# Fitting a nanobody to a surface of helix, strand and loop

The site on this target, an FeS cluster biogenesis domain-containing protein from Lactobacillaceae, posed a mixed chemical problem. A helix offered nonpolar side chains beside charged ones, while nearby strands and loops exposed polar backbone. A binder had to cover this surface and repay the cost of stripping water from its polar groups.

Target sequence: MKLTITDAALAQLKKVFPANSKLLLSFDDGVGPFSKVGVCSLDTSYDVIAVDKDAKVPDYDTKLSANSGDWYFKGYSKIYLDEDMKLDYKNNQVVLSGESGIMDSNIELKDLTKQSVE

Starting nanobody: EVQLVESGGGVVQPGRSLRLSCAASGFDSFTYYMHWVRQAPGKGLEWIGNIQSFGNTDYNPSLKSLVTISRDDSTNTLYLQMNSLRAEDTAIYYCARQDGISEDDGKYYWGKGTLVTVSS

Co-folded model of the target and the binder:
């Protein structure tokens, strides 16, 4: 599995996330840290999360190779992801797309680097 | 023009520490996997580790307790901190930029190297 991040998307991530971050691609399934409870639309079901570089995130056990570094995701959520994905920044929105088209047109960027996730 | 210039090598006594630098120019090192690799005399290349966007790092397990890789984004400079140096750490140390996502098929831009000699 791989994630291609455009220059525009990477610039936006750099503005929002601090140095010394570990990056996670999350599909909210209600399990593990950073899960949210509530009514969510399919347009907001994916998140990009930054945690401290040394944070323990045991549920994020699977590596996703991106063109600028390794990201992590929950391996059991693989059925909600594509083999080739792209992260772009258009119209002030972070957009995730896959082989069949747009997966999420407005990804939330969550900076959790100052929170305990154990 | 893409350039990588390593510095900070020299002769150092066993047990001491040394920090190497890699000055990157012509590109933003933040946006790439950036690697440190060494080659001891008469030996093949040994991967030390890398630093990625946002500062995530990965290390050769045999060296993980002895080395630390960091980057100063404001100066576009990478560092390799080496501790408890031993004679077997004598090598030419290179930094390298990985192009692309696949480590096996990626192209690399290499620096010139800096020589570290660990000797009494």

Residues are numbered sequentially along each chain, without an antibody numbering scheme. Every structure and outcome here came from computation, and none from experiment.

In the starting model, the binder's CDR1 loop touched both the target's helix and the stretch from target A66 to D70. CDR2 met that same stretch and a largely nonpolar patch around target F17, while CDR3 lay near the target's N terminus. A script chose the mutations, and each trial was built on and compared with the best design so far, called the template.

## Trial 1: F30N, T31L and G55Y

Binder F30 rested against target K14, and binder T31 against target L10, both on the helix. In CDR2, G55 only grazed target N20 and K53. With F30N, T31L and G55Y made together, the binder's predicted hold on the target was looser.

The variant could not be placed reliably, so its contacts were unknown. Losing the ring at position 30 or crowding position 55 might have hurt, but no single mutation could be blamed. The starting design remained the template.

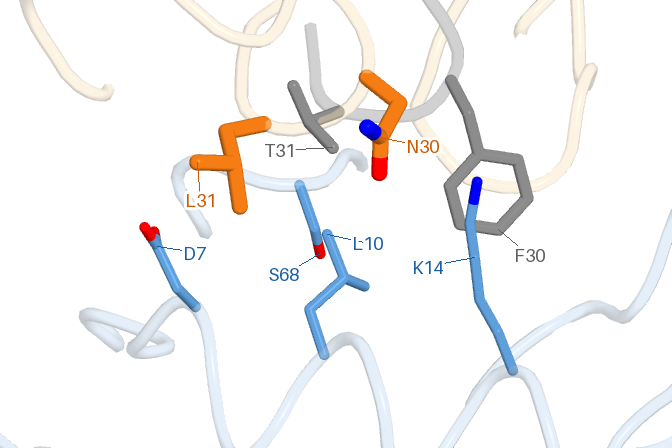
T31L and F30N near target D7, L10, K14 and S68, with old side chains in gray, new ones in orange and target residues in blue. In every panel, a dashed line is a polar contact in that particular model; a bond that most other predictions lack is treated as absent in the text.

## Trial 2: Q52N

In CDR2, Q52 lay against target G69 and D70 and hydrogen bonded to the backbone of D70. The Q52N variant's predicted affinity decreased sharply, and the mutation was discarded.

No dependable binding geometry emerged. Asparagine keeps the amide of glutamine but is one methylene shorter, so it may have failed to reach the target's backbone. Even a conservative substitution can break a bond that depends on distance.

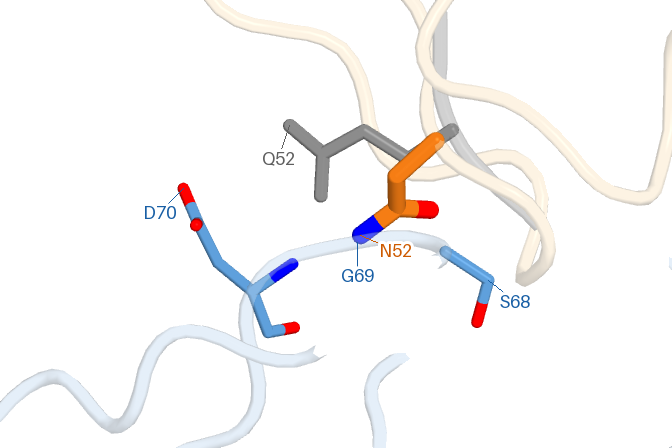
Q52N near target S68, G69 and D70, with the variant laid onto the earlier design's pose.

## Trial 3: F30D

F30D put a carboxylate in place of the CDR1 ring that leaned on target K14. Its computed effect on binding was strongly detrimental, and the template stayed as it was.

The modelled complex was too uncertain to read. An acid beside a lysine can look attractive, but lysine also has a long hydrocarbon stem. Phenylalanine probably covered that stem in a way that a short, well-hydrated aspartate could not.

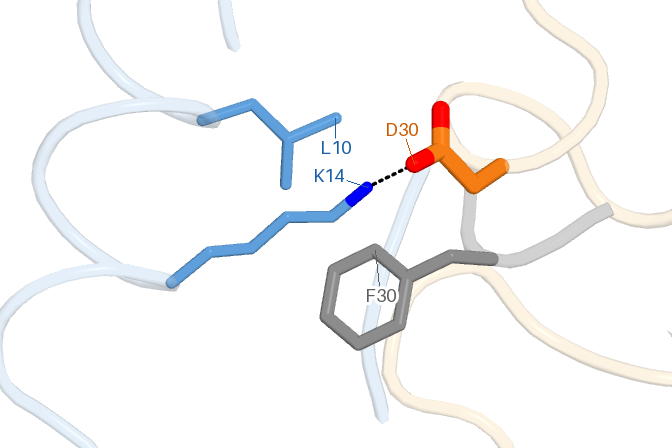
F30D beside target L10 and K14.

## Trial 4: K107R

Binder K107, in CDR3, had no lasting contact with the target. By prediction, K107R was likely a wash.

Arginine found no steady partner either. Exchanging one positive side chain for another away from the contact surface presumably changed little, and the template kept its lysine.

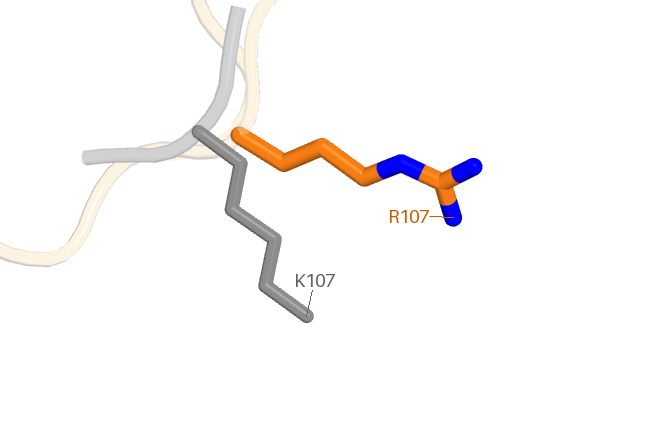
K107R, with no target residue close enough to be drawn.

## Trial 5: Y33T

In CDR1, Y33 pressed against target S68, G69 and D70. It also hydrogen bonded to the backbone of target A66, G69 and D70 and to the D70 side chain. After the change to threonine, the modelled hold on the target was looser.

The prediction did not settle on a clear arrangement. Threonine may have been too small and polar to replace the ring's packing, and too short to inherit its hydrogen bonds. Y33T was dropped.

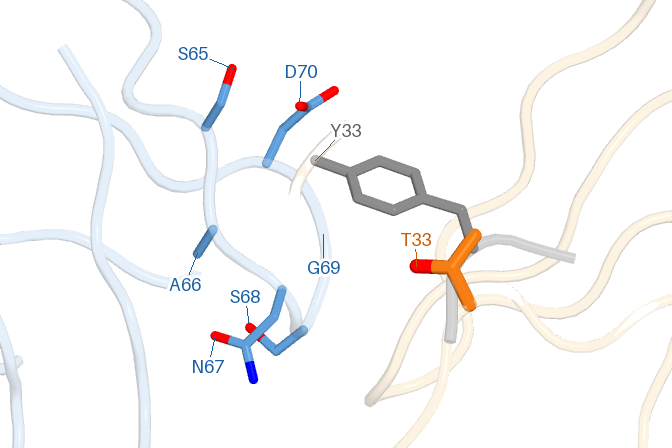
Y33T beside the target stretch from S65 to D70.

## Trial 6: T31Y, I101P and G106A

Binder T31 touched target L10. In CDR3, I101 sat against target K2, S65, A66 and N67, while binder G106 had no steady partner. The variant carrying T31Y, I101P and G106A increased in predicted affinity and became the template.

Y31 kept the contact with target L10, P101 lay against target S65, A66 and N67, and A106 remained unengaged. Elsewhere, binder Y33 gained contact with target N67, and binder N56 and E103 formed hydrogen bonds to the backbone of target S21 and M1, respectively. Tyrosine may have covered the helix better, and proline and alanine may have stiffened CDR3, but their contributions could not be separated.

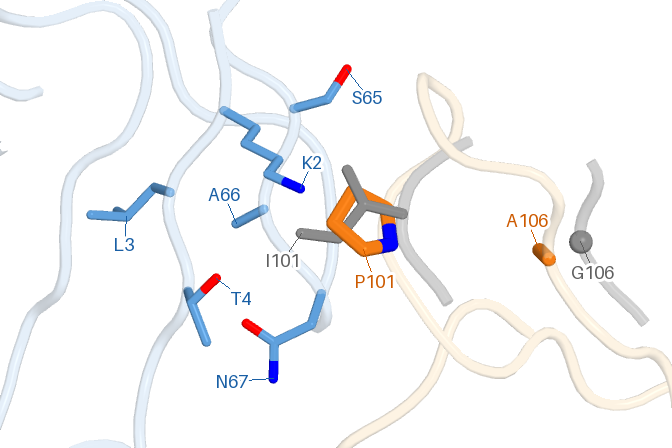
I101P and G106A, with target K2, L3, T4, S65, A66 and N67.

## Trial 7: Q52Y, S53E and D58Q

These mutations all fell in CDR2. Binder Q52 bonded to the backbone of target D70, binder S53 nestled against target S68 and bonded to its backbone, and binder D58 sat near the like charge of target D70. The combined effect of Q52Y, S53E and D58Q on predicted binding was severely detrimental, and none was kept.

No trustworthy pose was obtained. Removing the charge at position 58 might have eased repulsion, but S53E added another acid nearby, and Q52Y put a bulky ring where an amide had fitted. Either could have masked a benefit from D58Q.

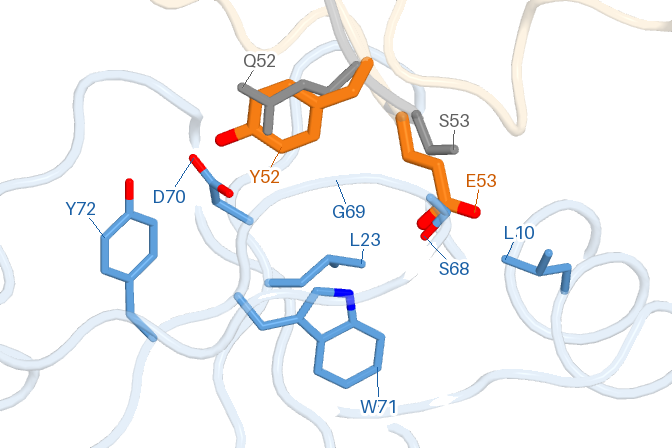
S53E and Q52Y near target S68, G69, D70, W71 and Y72, with the variant laid onto the earlier design's pose.

## Trial 8: F30W

Binder F30 still rested on target K14, and F30W enlarged its aromatic surface. The computation marked this as a likely improvement, and a large one, so W30 entered the template.

Tryptophan touched target L10 as well as K14. Its broader indole probably bridged these residues, which lie about one helical turn apart, and buried more nonpolar surface. The gain came despite the loss of a backbone hydrogen bond between binder F54 and target S21.

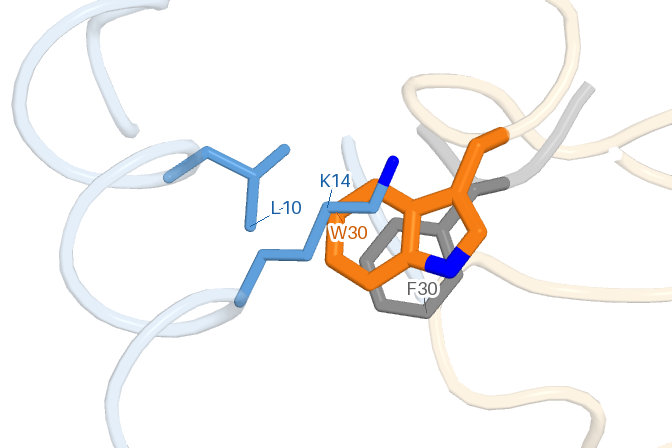
F30W beside target L10 and K14.

## Trial 9: K107R

K107R came up again on the new template, where the CDR3 lysine still lacked a stable target contact. The predicted hold was neither tighter nor looser.

Arginine again stayed unengaged and was not adopted. The intervening mutations had apparently not drawn this position into the interface.

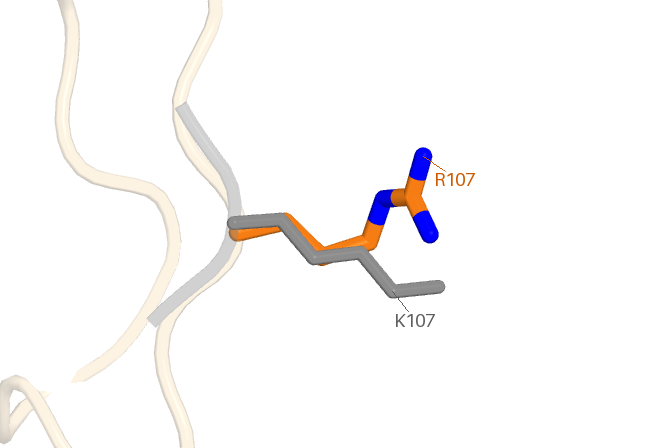
K107R in the binder, with no target residue near enough to appear.

## Trial 10: F54T

In CDR2, F54 sat among target L13, K14, F17, S21 and L23, and its backbone hydrogen bonded to that of target N20. The F54T variant's computed affinity decreased steeply, so F54 stayed.

The variant had no convincing placement on the target. Threonine could in principle make the same backbone bond, which suggested that the loss came from removing a large ring from a hydrophobic pocket.

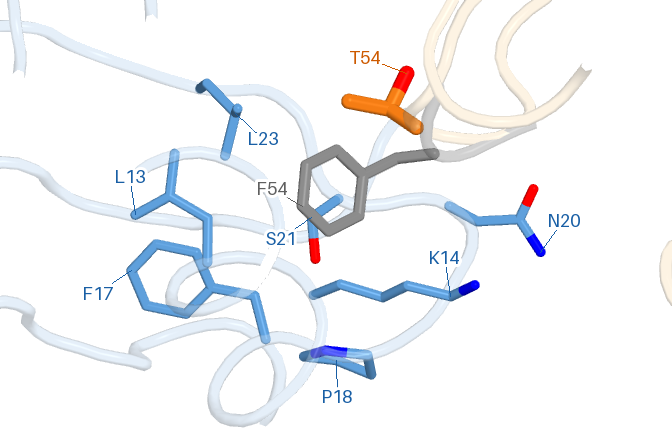
F54T among target L13, K14, F17, N20, S21 and L23, with the variant laid onto the earlier design's pose.

## Trial 11: P101F

In this template, binder P101 contacted target K2, S65, A66 and N67. The effect of P101F on modelled binding was detrimental, and proline was retained.

Phenylalanine kept those neighbors and added target L3 and T4, so the contacts alone did not explain the result. The large ring may have strained the fit of CDR3. Touching more of the target did not guarantee a better design.

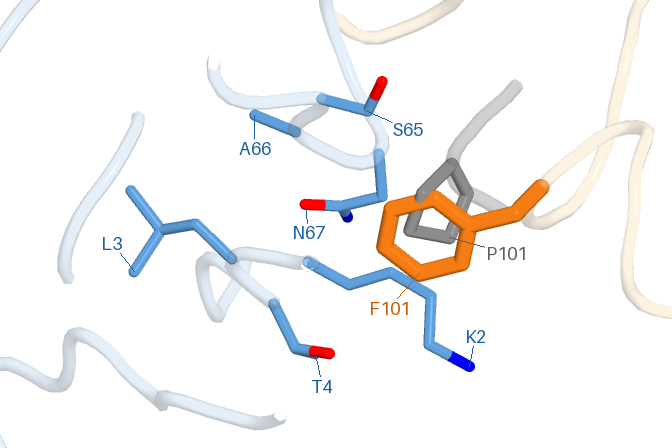
P101F beside target K2, L3, T4, S65, A66 and N67.

## Trial 12: Y33I

Binder Y33 now lay along target N67, S68 and G69, with its hydrogen bonds to target A66, G69 and D70 intact. Y33I was predicted to be an improvement, and the variant became the template.

Isoleucine preserved the packing against target N67, S68 and G69 but made none of the hydrogen bonds. Those bonds may have barely repaid the cost of displacing water. The contrast with threonine, which is also beta-branched, suggested that sufficient nonpolar bulk mattered here, although threonine had been tried on an earlier template.

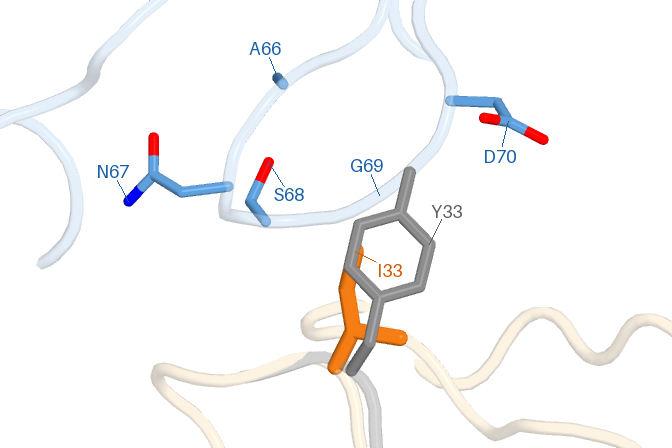
Y33I beside the target stretch from A66 to D70.

## Trial 13: Y31P

In CDR1, Y31 covered D7, L10 and A11 of the target's helix. With the change to proline, the expected hold became far looser, and the template kept Y31.

Proline only brushed target D7, L10, N67 and S68, and the surrounding contacts shifted. Binder W30 reached target A11, binder N56 met target N20, and the backbone of binder S53 bonded to target K14. However, S53 lost a bond to the backbone of target S68, and binder F54 lost its packing against target S21. Proline probably both uncovered the helix and altered the shape of CDR1.

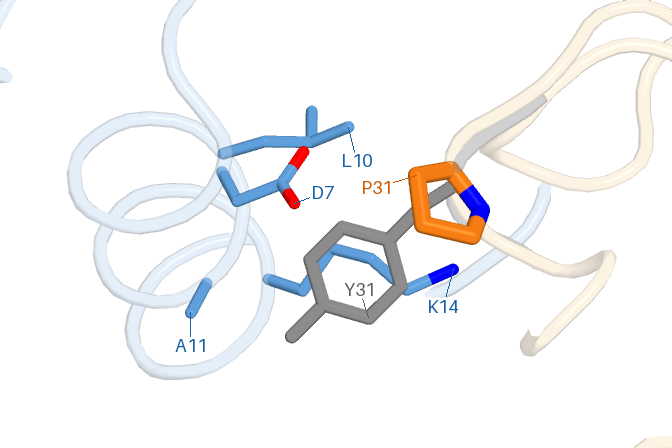
Y31P beside target D7, L10, A11 and K14.

## Trial 14: P101V

Binder P101 now rested on target K2, S65 and A66. The P101V variant's predicted affinity was maintained, which left the template unchanged.

Valine kept these contacts and added target N67. Taken with the phenylalanine result, this suggested that a compact nonpolar residue sufficed and that proline's backbone constraint was not essential.

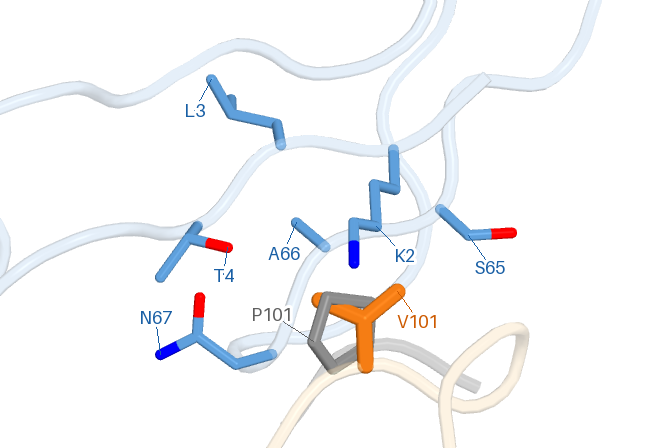
P101V beside target K2, L3, T4, S65, A66 and N67.

## Trial 15: E103I

In CDR3, E103 hydrogen bonded to the backbone of target M1. For predicted binding, E103I was likely a wash, and it was not carried forward.

Isoleucine made no persistent contact, but binder P101 gained packing against target L3, as did binder S102 against target K2. Either these contacts offset the lost bond, or a bond to the end of the target's chain had been worth little.

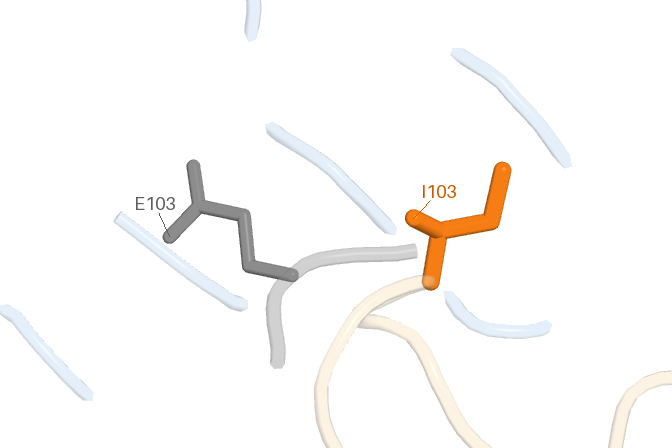
E103I, with the old binder laid onto the new pose and no target residue close enough to be drawn.

## Trial 16: W30Y

Binder W30 spanned target L10 and K14. The computed effect of W30Y on binding was strongly detrimental, so tryptophan remained.

Tyrosine touched target K14 but not L10, just as phenylalanine had. An aromatic ring alone was apparently not enough to match tryptophan, whose advantage probably lay in the reach of its indole.

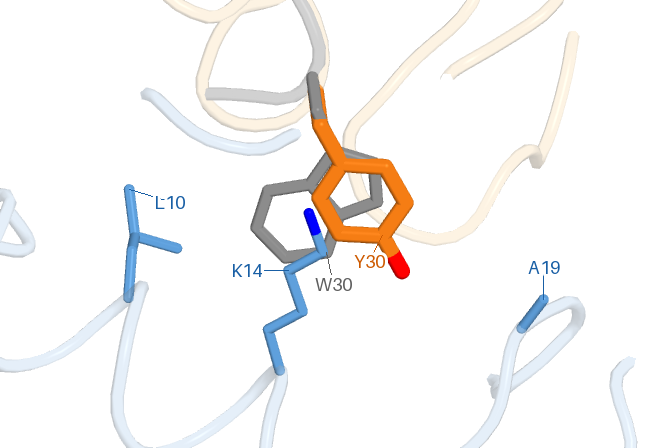
W30Y with target L10, K14 and A19.

## The resulting design

The best design overall came from trial 12 and carried F30W, T31Y, Y33I, I101P and G106A. Its predicted binding was far better than that of the starting nanobody, and its interface was modelled with confidence.

Final sequence: EVQLVESGGGVVQPGRSLRLSCAASGFDSWYYIMHWVRQAPGKGLEWIGNIQSFGNTDYNPSLKSLVTISRDDSTNTLYLQMNSLRAEDTAIYYCARQDGPSEDDAKYYWGKGTLVTVSS

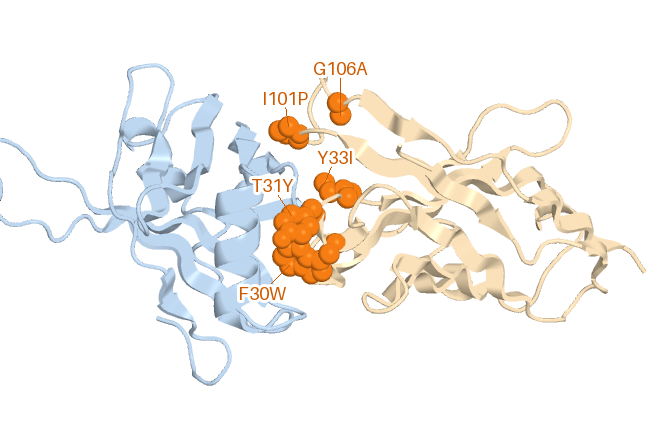
The whole final complex, with the target in pale blue, the binder in pale orange and the side chains that differ from the start as orange spheres.

## What the target asked of a binder

The predictions favored broad aromatic cover of the target's helix and the pocket beside it. That meant tryptophan at binder position 30 across target L10 and K14, tyrosine at 31 over target D7, L10 and A11, and phenylalanine at 54 among target L13, F17 and L23.

Along target S65 to D70, they favored compact nonpolar side chains: isoleucine at binder position 33, and proline or valine at 101. Beside these, glutamine at 52 had the length to reach the backbone of target D70. Binder S53 bonded to the backbone of target S68, though it was never mutated alone. Binder positions 103 and 107 tolerated the substitutions tried, while the salt bridge from binder D105 to target K2 went untested.

The changes to avoid, by these predictions, were a smaller ring or an acid at binder position 30, proline at 31, threonine at 33 or 54, a shorter amide at 52, and a bulky ring at 101.